# Side-chain swaps in a nanobody against a plasmid stabilization protein

A phenylalanine on a helix, flanked by acidic residues and a β-strand, marks this site on a plasmid stabilization system protein from Methylococcales.

Target, possibly one domain of the full protein: MPELANVRITANFSRNLDDIESFFAQLSQPKQFESLLDQLFDTIIPNLQQFPLIGKDFLAELPGSVEGITTLQKIKARMSENASIRQYTSKDYLVLYLHKDQEITLLAIKHHRQLYFHVR

Starting nanobody: QVKLEESGGGLVQAGGSLRLSCAASERKALLMDTAWFRQAPGAEREFVAVISGLNGNTYYADSVKGRFTISRDNAKVTVYLQMNNLKREDTAVYFCAVAVGNILSPDESDYDYWGQGTQVTVSS

Predicted complex (target, then binder):
């Protein structure tokens, strides 16, 4: 019997949603935020529940240098062996999430044109 | 900002039933944990039940297990508390609250948004 991963959010993810909502409200485009919520409920979350490893390993992209490899190995060593921080990519949004066992934790979300995830 | 509106309180005889509703103003509340707390006259507010927004997992205070059921309707963005076999000690103001994290917490300090409360009175 296949088990679906449990999905949860963080306070940071919720704050990111509030920021995106405010951004679209300032542009007089509140329907764009409703579209994001539709994508979360209808596509993103169901995909993560069924395919927890669908995102790219956020820390596995290595720079071409030895220093990059060492830095990533140190970060990975502090994580549980069965945990990974991953990036799910949709058309308009990037979602950073933690996968551990049968649990998905949504850590951050940004529009694809933003340069950085905002994590506090 | 999430605004919460409780309804469904009232006067009921012991052994009877009531269903409380907690309607949220924003669809993003569906991602959050929603809990019920209650406060009897002269008492501290106490945890009753919580439901996870994403997983549907629930957790109940021992005093209400088997008598109360928490559930949700995603289309209405509403969480319900079905209260059966009501007892006089269930008399209280019932509050709904949401937490932006999903930890199924019985601790009221973990909750970020609160409703104004609805009175439940159980008479003999």
């Amino acid at each position: 019997m296949p088990e679906l991963a449990n999905v949860r959010i963080t306070a940071n993810f919720s704050r990111n949603l509030d920021d995106i909502e405010s951004f679209f409200a300032q542009l007089s485009q509140p329907k764009q935020f409703e579209s994001l919520l539709d994508q979360l409920f209808d596509t993103i979350i169901p995909n993560l529940q069924q395919f927890p490893l669908i995102g790219k390993d956020f820390l596995a992209e290595l720079p071409g240098s030895v220093e990059g490899i060492t830095t990533l190995q140190k970060i990975k060593a502090r994580m549980s062996e069965n945990a990974s921080i991953r990036q799910y990519t949709s058309k308009d949004y990037l979602v950073l999430y933690l996968h551990k066992d049968q649990e998905i934790t949504l850590l951050a979300i940004k529009h694809h044109r933003q340069l950085y995830f905002h994590v506090r | 900002q999430v605004k919460l509106e409780e309804s469904g309180g009232g006067l009921v005889q012991a052994g009877g039933s009531l269903r409380l509703s907690c309607a949220a103003s924003e669809r993003k509340a569906l991602l959050m944990d929603t809990a019920w707390f209650r406060q009897a006259p002269g008492a501290e507010r106490e945890f009753v039940a919580v439901i996870s927004g994403l997983n549907g997992n629930t957790y109940y205070a021992d005093s209400v297990k088997g008598r109360f059921t928490i559930s949700r309707d995603n289309a209405k963005v509403t969480v319900y508390l079905q209260m059966n076999n009501l007892k006089r000690e269930d008399t209280a103001v019932y509050f709904c609250a949401v937490a932006v994290g999903n930890i199924l917490s019985p601790d009221e300090s973990d909750y970020d948004y609160w409703g104004q409360g609805t009175q439940v009175t159980v008479s003999s």

Every structure and effect described here comes from a computed prediction of the interface, and none is measured. Numbering runs sequentially along each chain, without an antibody scheme.

Initially, the nanobody's CDR1 loop meets that phenylalanine, target Phe41, and the nearby acids. CDR2 lies against the strand, while CDR3 touches both the strand and the following helix. Each mutant is built on and compared with the reference, the best design so far.

1. Lys28→Phe/Leu54→Ile replaces a CDR1 lysine salt-bridged to target Asp18 and Glu21, and a CDR2 leucine resting on target Val7 and Arg8. The mutant ranks lower and is dropped. Phe28 finds target Leu17 and Phe33, and Ile54 meets target Val7 and Ile45, but this packing may not repay the contacts lost.

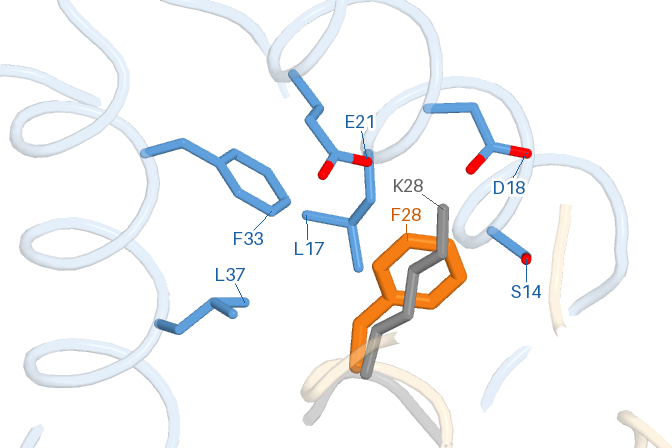
Lys28→Phe near target Leu17, Asp18, Glu21 and Phe33, with the old side chain gray, the new one orange and target residues blue. Dashes in these pictures mark polar contacts in a single prediction; only those that persist from model to model count as bonds in the text.

2. Lys28→Asn/Leu54→Met alters the same salt bridges and strand contact. The modelled interaction gets much weaker, and the reference stays. No reliable pose emerges, though a short, neutral amide plausibly offers neither charge pairing nor much packing in its place.

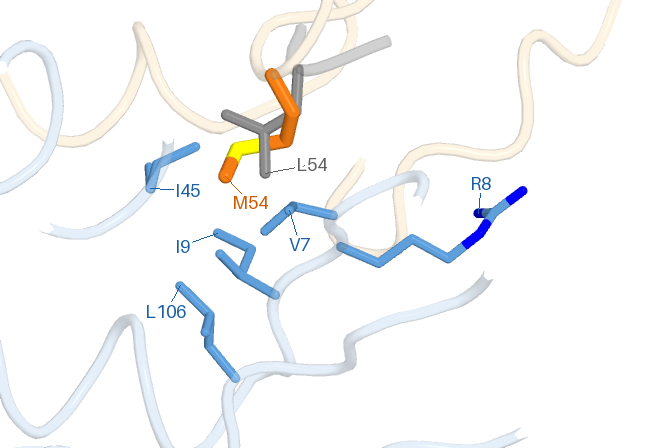
Leu54→Met beside target Val7, Arg8 and Ile45.

3. Leu31→Val/Leu54→Lys shortens a CDR1 leucine lying on target Phe41 and puts a charge where Leu54 meets target Val7 and Arg8. The pair is predicted to be very harmful and is discarded. The nanobody's placement is uncertain; poorer reach toward the aromatic ring is one possible cause.

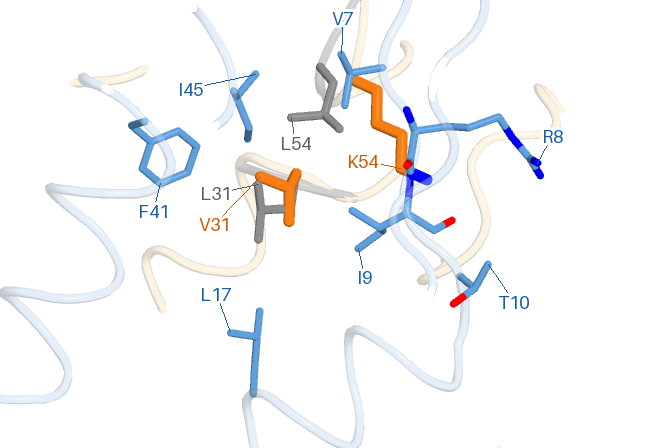
Leu54→Lys/Leu31→Val laid onto the earlier design's pose, with target Val7, Arg8 and Phe41.

4. In Arg27→Met/Met32→Thr, the outgoing arginine pairs with target Glu34 and Asp38 and leans on target Leu37, whereas Met32 only grazes target Ser14. This mutant ranks far lower and is set aside. Without a dependable pose, the likelier suspect is the loss of positive charge facing an acidic helix.

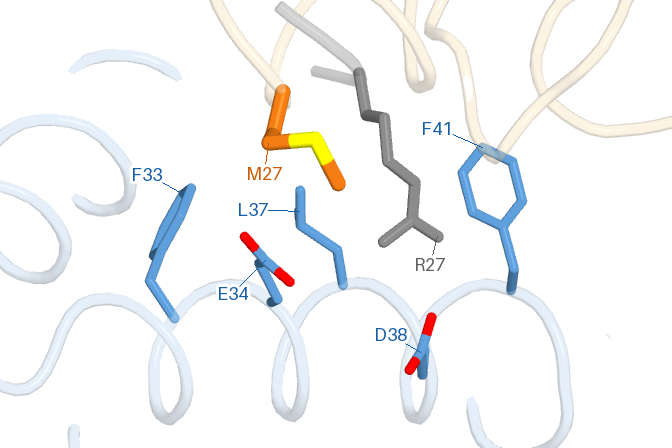
Arg27→Met with target Glu34, Leu37 and Asp38.

5. Leu31→Val/Asn102→Glu changes the leucine on target Phe41 and a CDR3 asparagine that touches target Arg8 and hydrogen-bonds to the backbone of target Ile9. The modelled interaction weakens sharply, so neither swap is kept. The geometry is unresolved, but valine has less reach, and glutamate's side chain cannot donate a hydrogen bond as asparagine's can.

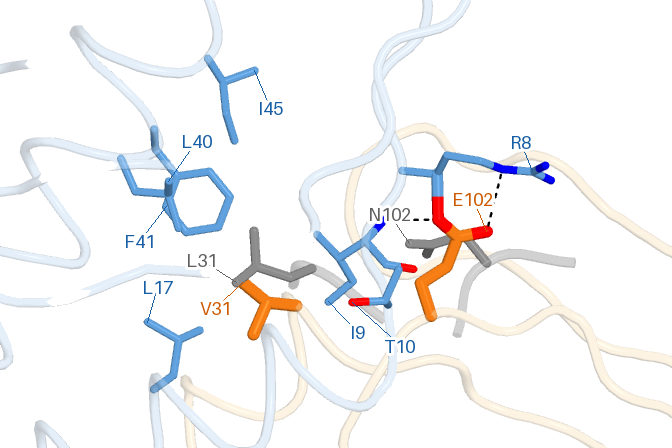
Leu31→Val/Asn102→Glu near target Arg8, Ile9 and Phe41.

6. Asn55→Thr/Gly101→Trp/Ile103→Asp replaces a CDR2 residue lying against target Asn6 and two CDR3 residues that skim target Ile9 and Arg8, respectively. The result ranks far below the reference, which stands. The model cannot settle on an arrangement; tryptophan may be too bulky for glycine's place, though either other swap could contribute.

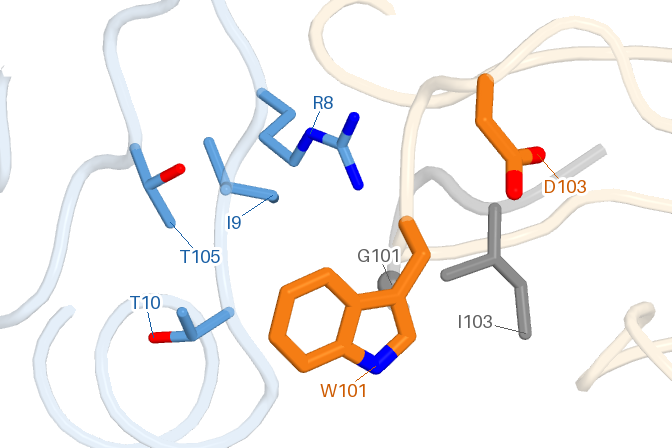
Gly101→Trp/Ile103→Asp alongside target Arg8, Ile9 and Thr10.

7. Lys28→Ser/Leu54→Val shrinks both the lysine paired with target Asp18 and Glu21 and the leucine on target Val7 and Arg8. The combination is predicted to be strongly harmful and goes no further. New contacts cannot be assigned, but these smaller side chains probably surrender interactions without replacing them.

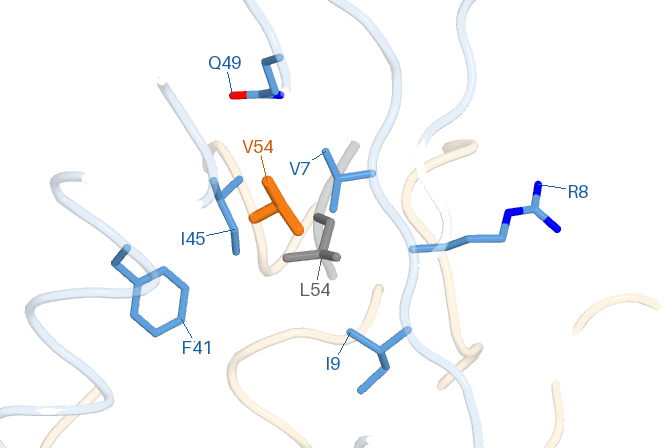
Leu54→Val among target Val7, Arg8, Phe41 and Ile45.

8. Leu31→Ile/Met32→Phe/Val100→Phe reshapes the leucine on target Phe41, the methionine brushing target Ser14, and a CDR3 valine against target Ala11 and Ser14. The modelled interaction becomes far weaker, leaving the reference unchanged. There is no trustworthy pose, although added rings and altered branching could crowd the interface.

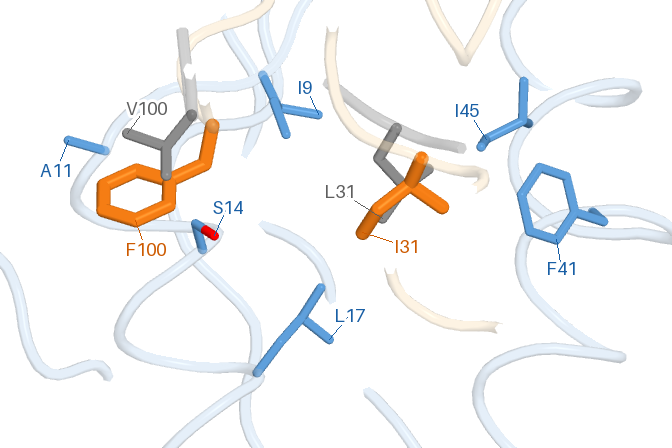
Val100→Phe/Leu31→Ile with target Ala11, Ser14 and Phe41.

9. Arg27→His/Val100→Thr/Asn102→Gln exchanges the arginine bridging target Glu34 and Asp38, the valine on target Ala11 and Ser14, and the asparagine bonded to target Ile9. The mutant ranks much lower and is not retained. Its placement is doubtful. Histidine, shorter and mostly neutral, seems a poor substitute for arginine, but its effect is not isolated.

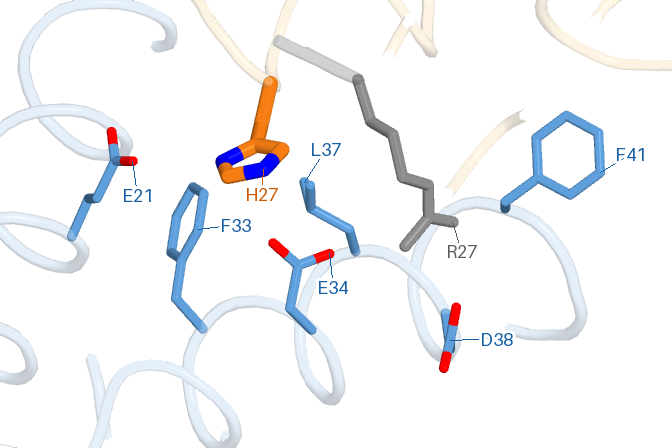
Arg27→His near target Glu34, Leu37 and Asp38.

10. Lys28→Leu/Asn102→Trp puts hydrophobic residues in place of the lysine at target Asp18 and Glu21 and the asparagine at target Arg8 and Ile9. The pair is predicted to be harmless, with no gain to displace the reference. The nanobody shifts: Leu28 meets target Ile9 and Leu17, Trp102's backbone bonds to target Arg8, and Leu31 pairs backbones with target Ile9. These gains may offset the lost salt bridges, including Arg27's to target Glu34.

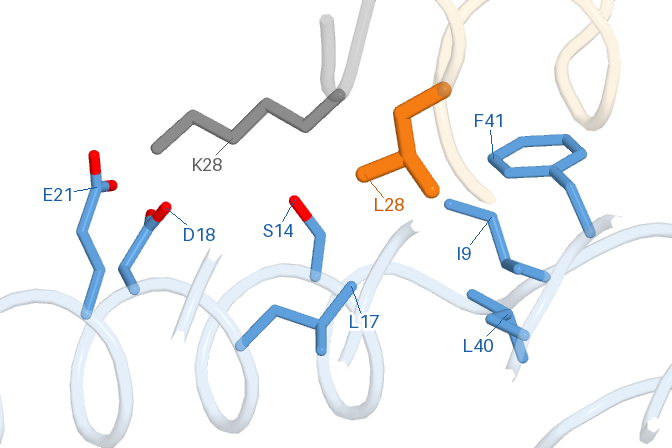
Lys28→Leu amid target Ile9, Leu17, Asp18 and Glu21.

11. Arg27→Gln/Leu31→Phe neutralizes the partner of target Glu34 and Asp38 and enlarges the leucine on target Phe41. A much weaker modelled interaction rules it out. No pose is convincing, so lost charge pairing and a poorly fitting ring both remain possible explanations.

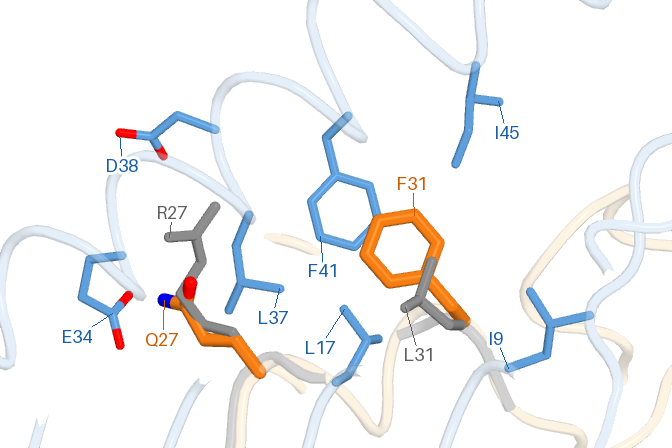
Leu31→Phe/Arg27→Gln superimposed on the earlier design's pose, with target Glu34, Asp38 and Phe41.

12. Leu54→Lys/Asn55→Gln lengthens the CDR2 residues that lie along target Asn6, Val7 and Arg8. It ranks about level with the reference, which is retained. Lys54 reaches target Ile45, and Gln55 hydrogen-bonds to target Asn6 and the backbone of target Ala5. Meanwhile, binder Asn102 loses its strand contacts and Lys28 its bridge to target Glu21, so gains and losses appear to cancel.

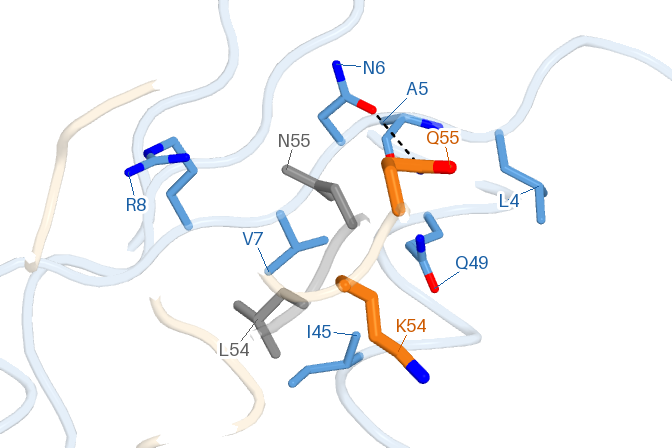
Leu54→Lys/Asn55→Gln beside target Ala5, Asn6 and Ile45.

13. Lys28→Arg/Leu31→Pro/Ile103→Val keeps the charge facing target Asp18 and Glu21, replaces the leucine on target Phe41, and trims a residue just brushing target Arg8. Together the swaps are predicted to be very harmful, and none survives. The complex is poorly defined, but proline could distort CDR1 while sacrificing leucine's packing.

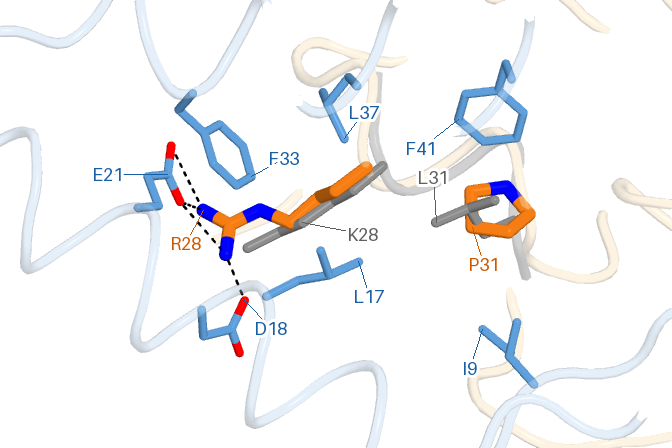
Lys28→Arg/Leu31→Pro with target Asp18, Glu21 and Phe41.

14. Val100→Thr/Gly101→Ala/Asn102→Ser rewrites the CDR3 stretch where valine touches target Ala11 and Ser14, glycine grazes target Ile9, and asparagine bonds to that residue's backbone. The modelled interaction gets much stronger, and this mutant becomes the reference. Thr100's backbone hydrogen-bonds to target Ser14, Ala101 nestles against target Thr10 and Ala11, and Ser102 touches target Arg8 while pairing backbones with target Ile9. Binder Arg27 also gains a bond to the backbone of target Glu34. Small side chains probably let CDR3 sit snugly along the strand, though no single swap can claim the gain.

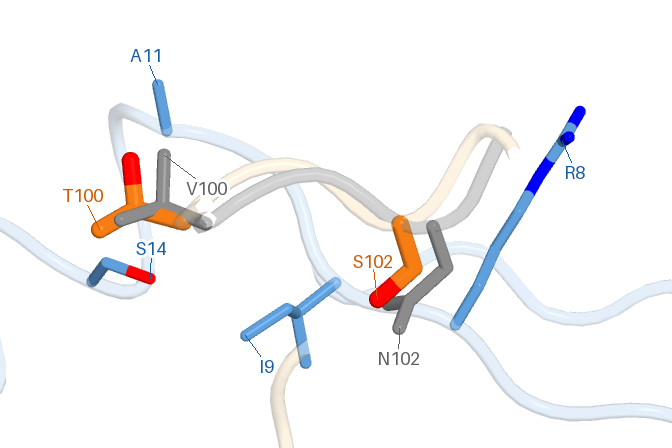
Val100→Thr/Asn102→Ser with target Arg8, Ile9, Ala11 and Ser14.

15. Leu31→Val/Asn55→Asp changes the leucine on target Phe41 and an asparagine that now only skims target Asn6 and Val7. It ranks lower than the new reference and is dropped. Val31 touches target Ile9 and Phe41, while Asp55 meets target Asn6 and bonds to the backbone of target Val7. These reasonable contacts do not explain the decline.

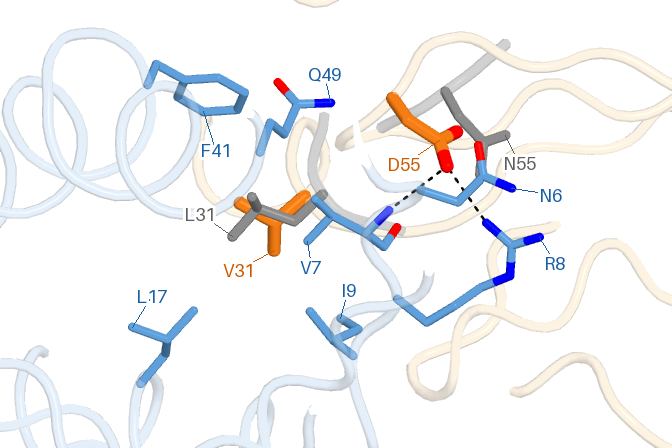
Leu31→Val/Asn55→Asp near target Asn6, Val7, Ile9 and Phe41.

16. Leu30→Arg/Met32→Tyr replaces CDR1's other leucine on target Phe41 and a methionine in glancing contact with target Ile9 and Ser14. The pair is predicted to be helpful and is carried forward. Arg30 still lies on the ring, and Tyr32 rests against target Ile9. Elsewhere, Ser102 gains a further bond to that isoleucine's backbone and Lys28 reaches target Phe33, while Thr100 loses its packing against target Ser14. Arginine's long stem may stand in for leucine as tyrosine fills space beside the strand.

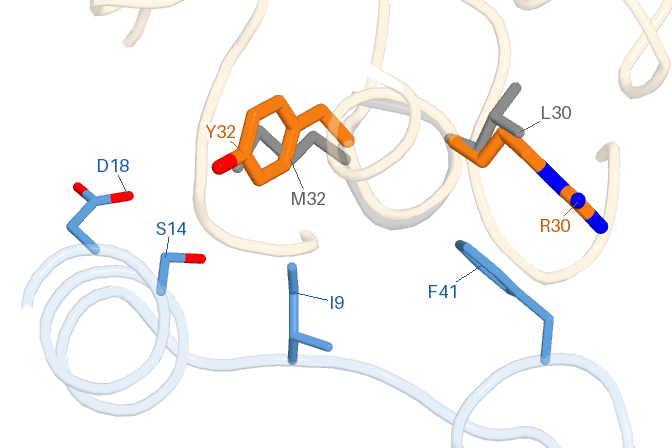
Met32→Tyr/Leu30→Arg beside target Ile9, Ser14 and Phe41.

The best design overall carries Leu30→Arg/Met32→Tyr/Val100→Thr/Gly101→Ala/Asn102→Ser. It ranks far higher than the start, with a confidently predicted interface.

Final nanobody: QVKLEESGGGLVQAGGSLRLSCAASERKARLYDTAWFRQAPGAEREFVAVISGLNGNTYYADSVKGRFTISRDNAKVTVYLQMNNLKREDTAVYFCAVATASILSPDESDYDYWGQGTQVTVSS

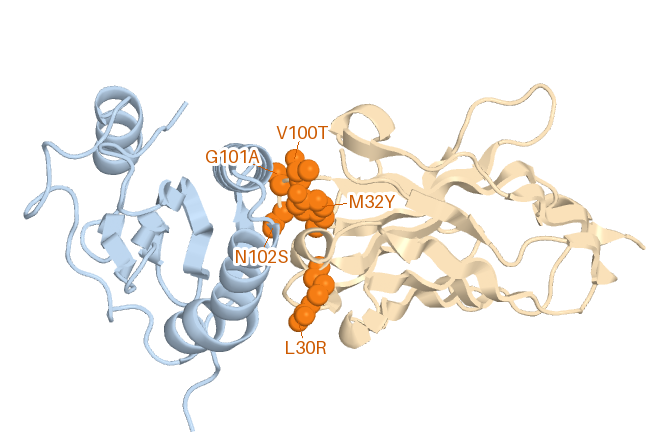
The whole final complex, with the target pale blue, the binder pale orange and side chains that differ from the start as orange spheres.

Against this target, the predictions favor a CDR1 that combines positive charge with hydrophobic packing: Arg27 facing target Glu34 and Asp38, Lys28 facing target Asp18 and Glu21, Arg30 and Leu31 on target Phe41, and Tyr32 on target Ile9. In CDR3 they favor the compact Thr100, Ala101 and Ser102, which apparently bring the backbone close enough to pair with the target's strand. CDR2 keeps Leu54 against that strand, although lysine there is tolerated alongside Gln55, just as Leu28 is tolerated alongside Trp102.

The predictions argue against replacing binder Arg27 or Leu31, since every mutant that does so ranks lower. Short polar residues at binder position 28 and large aromatics at 100 or 101 also look best avoided. Because the swaps always come in groups, each of these preferences is an inference from combinations.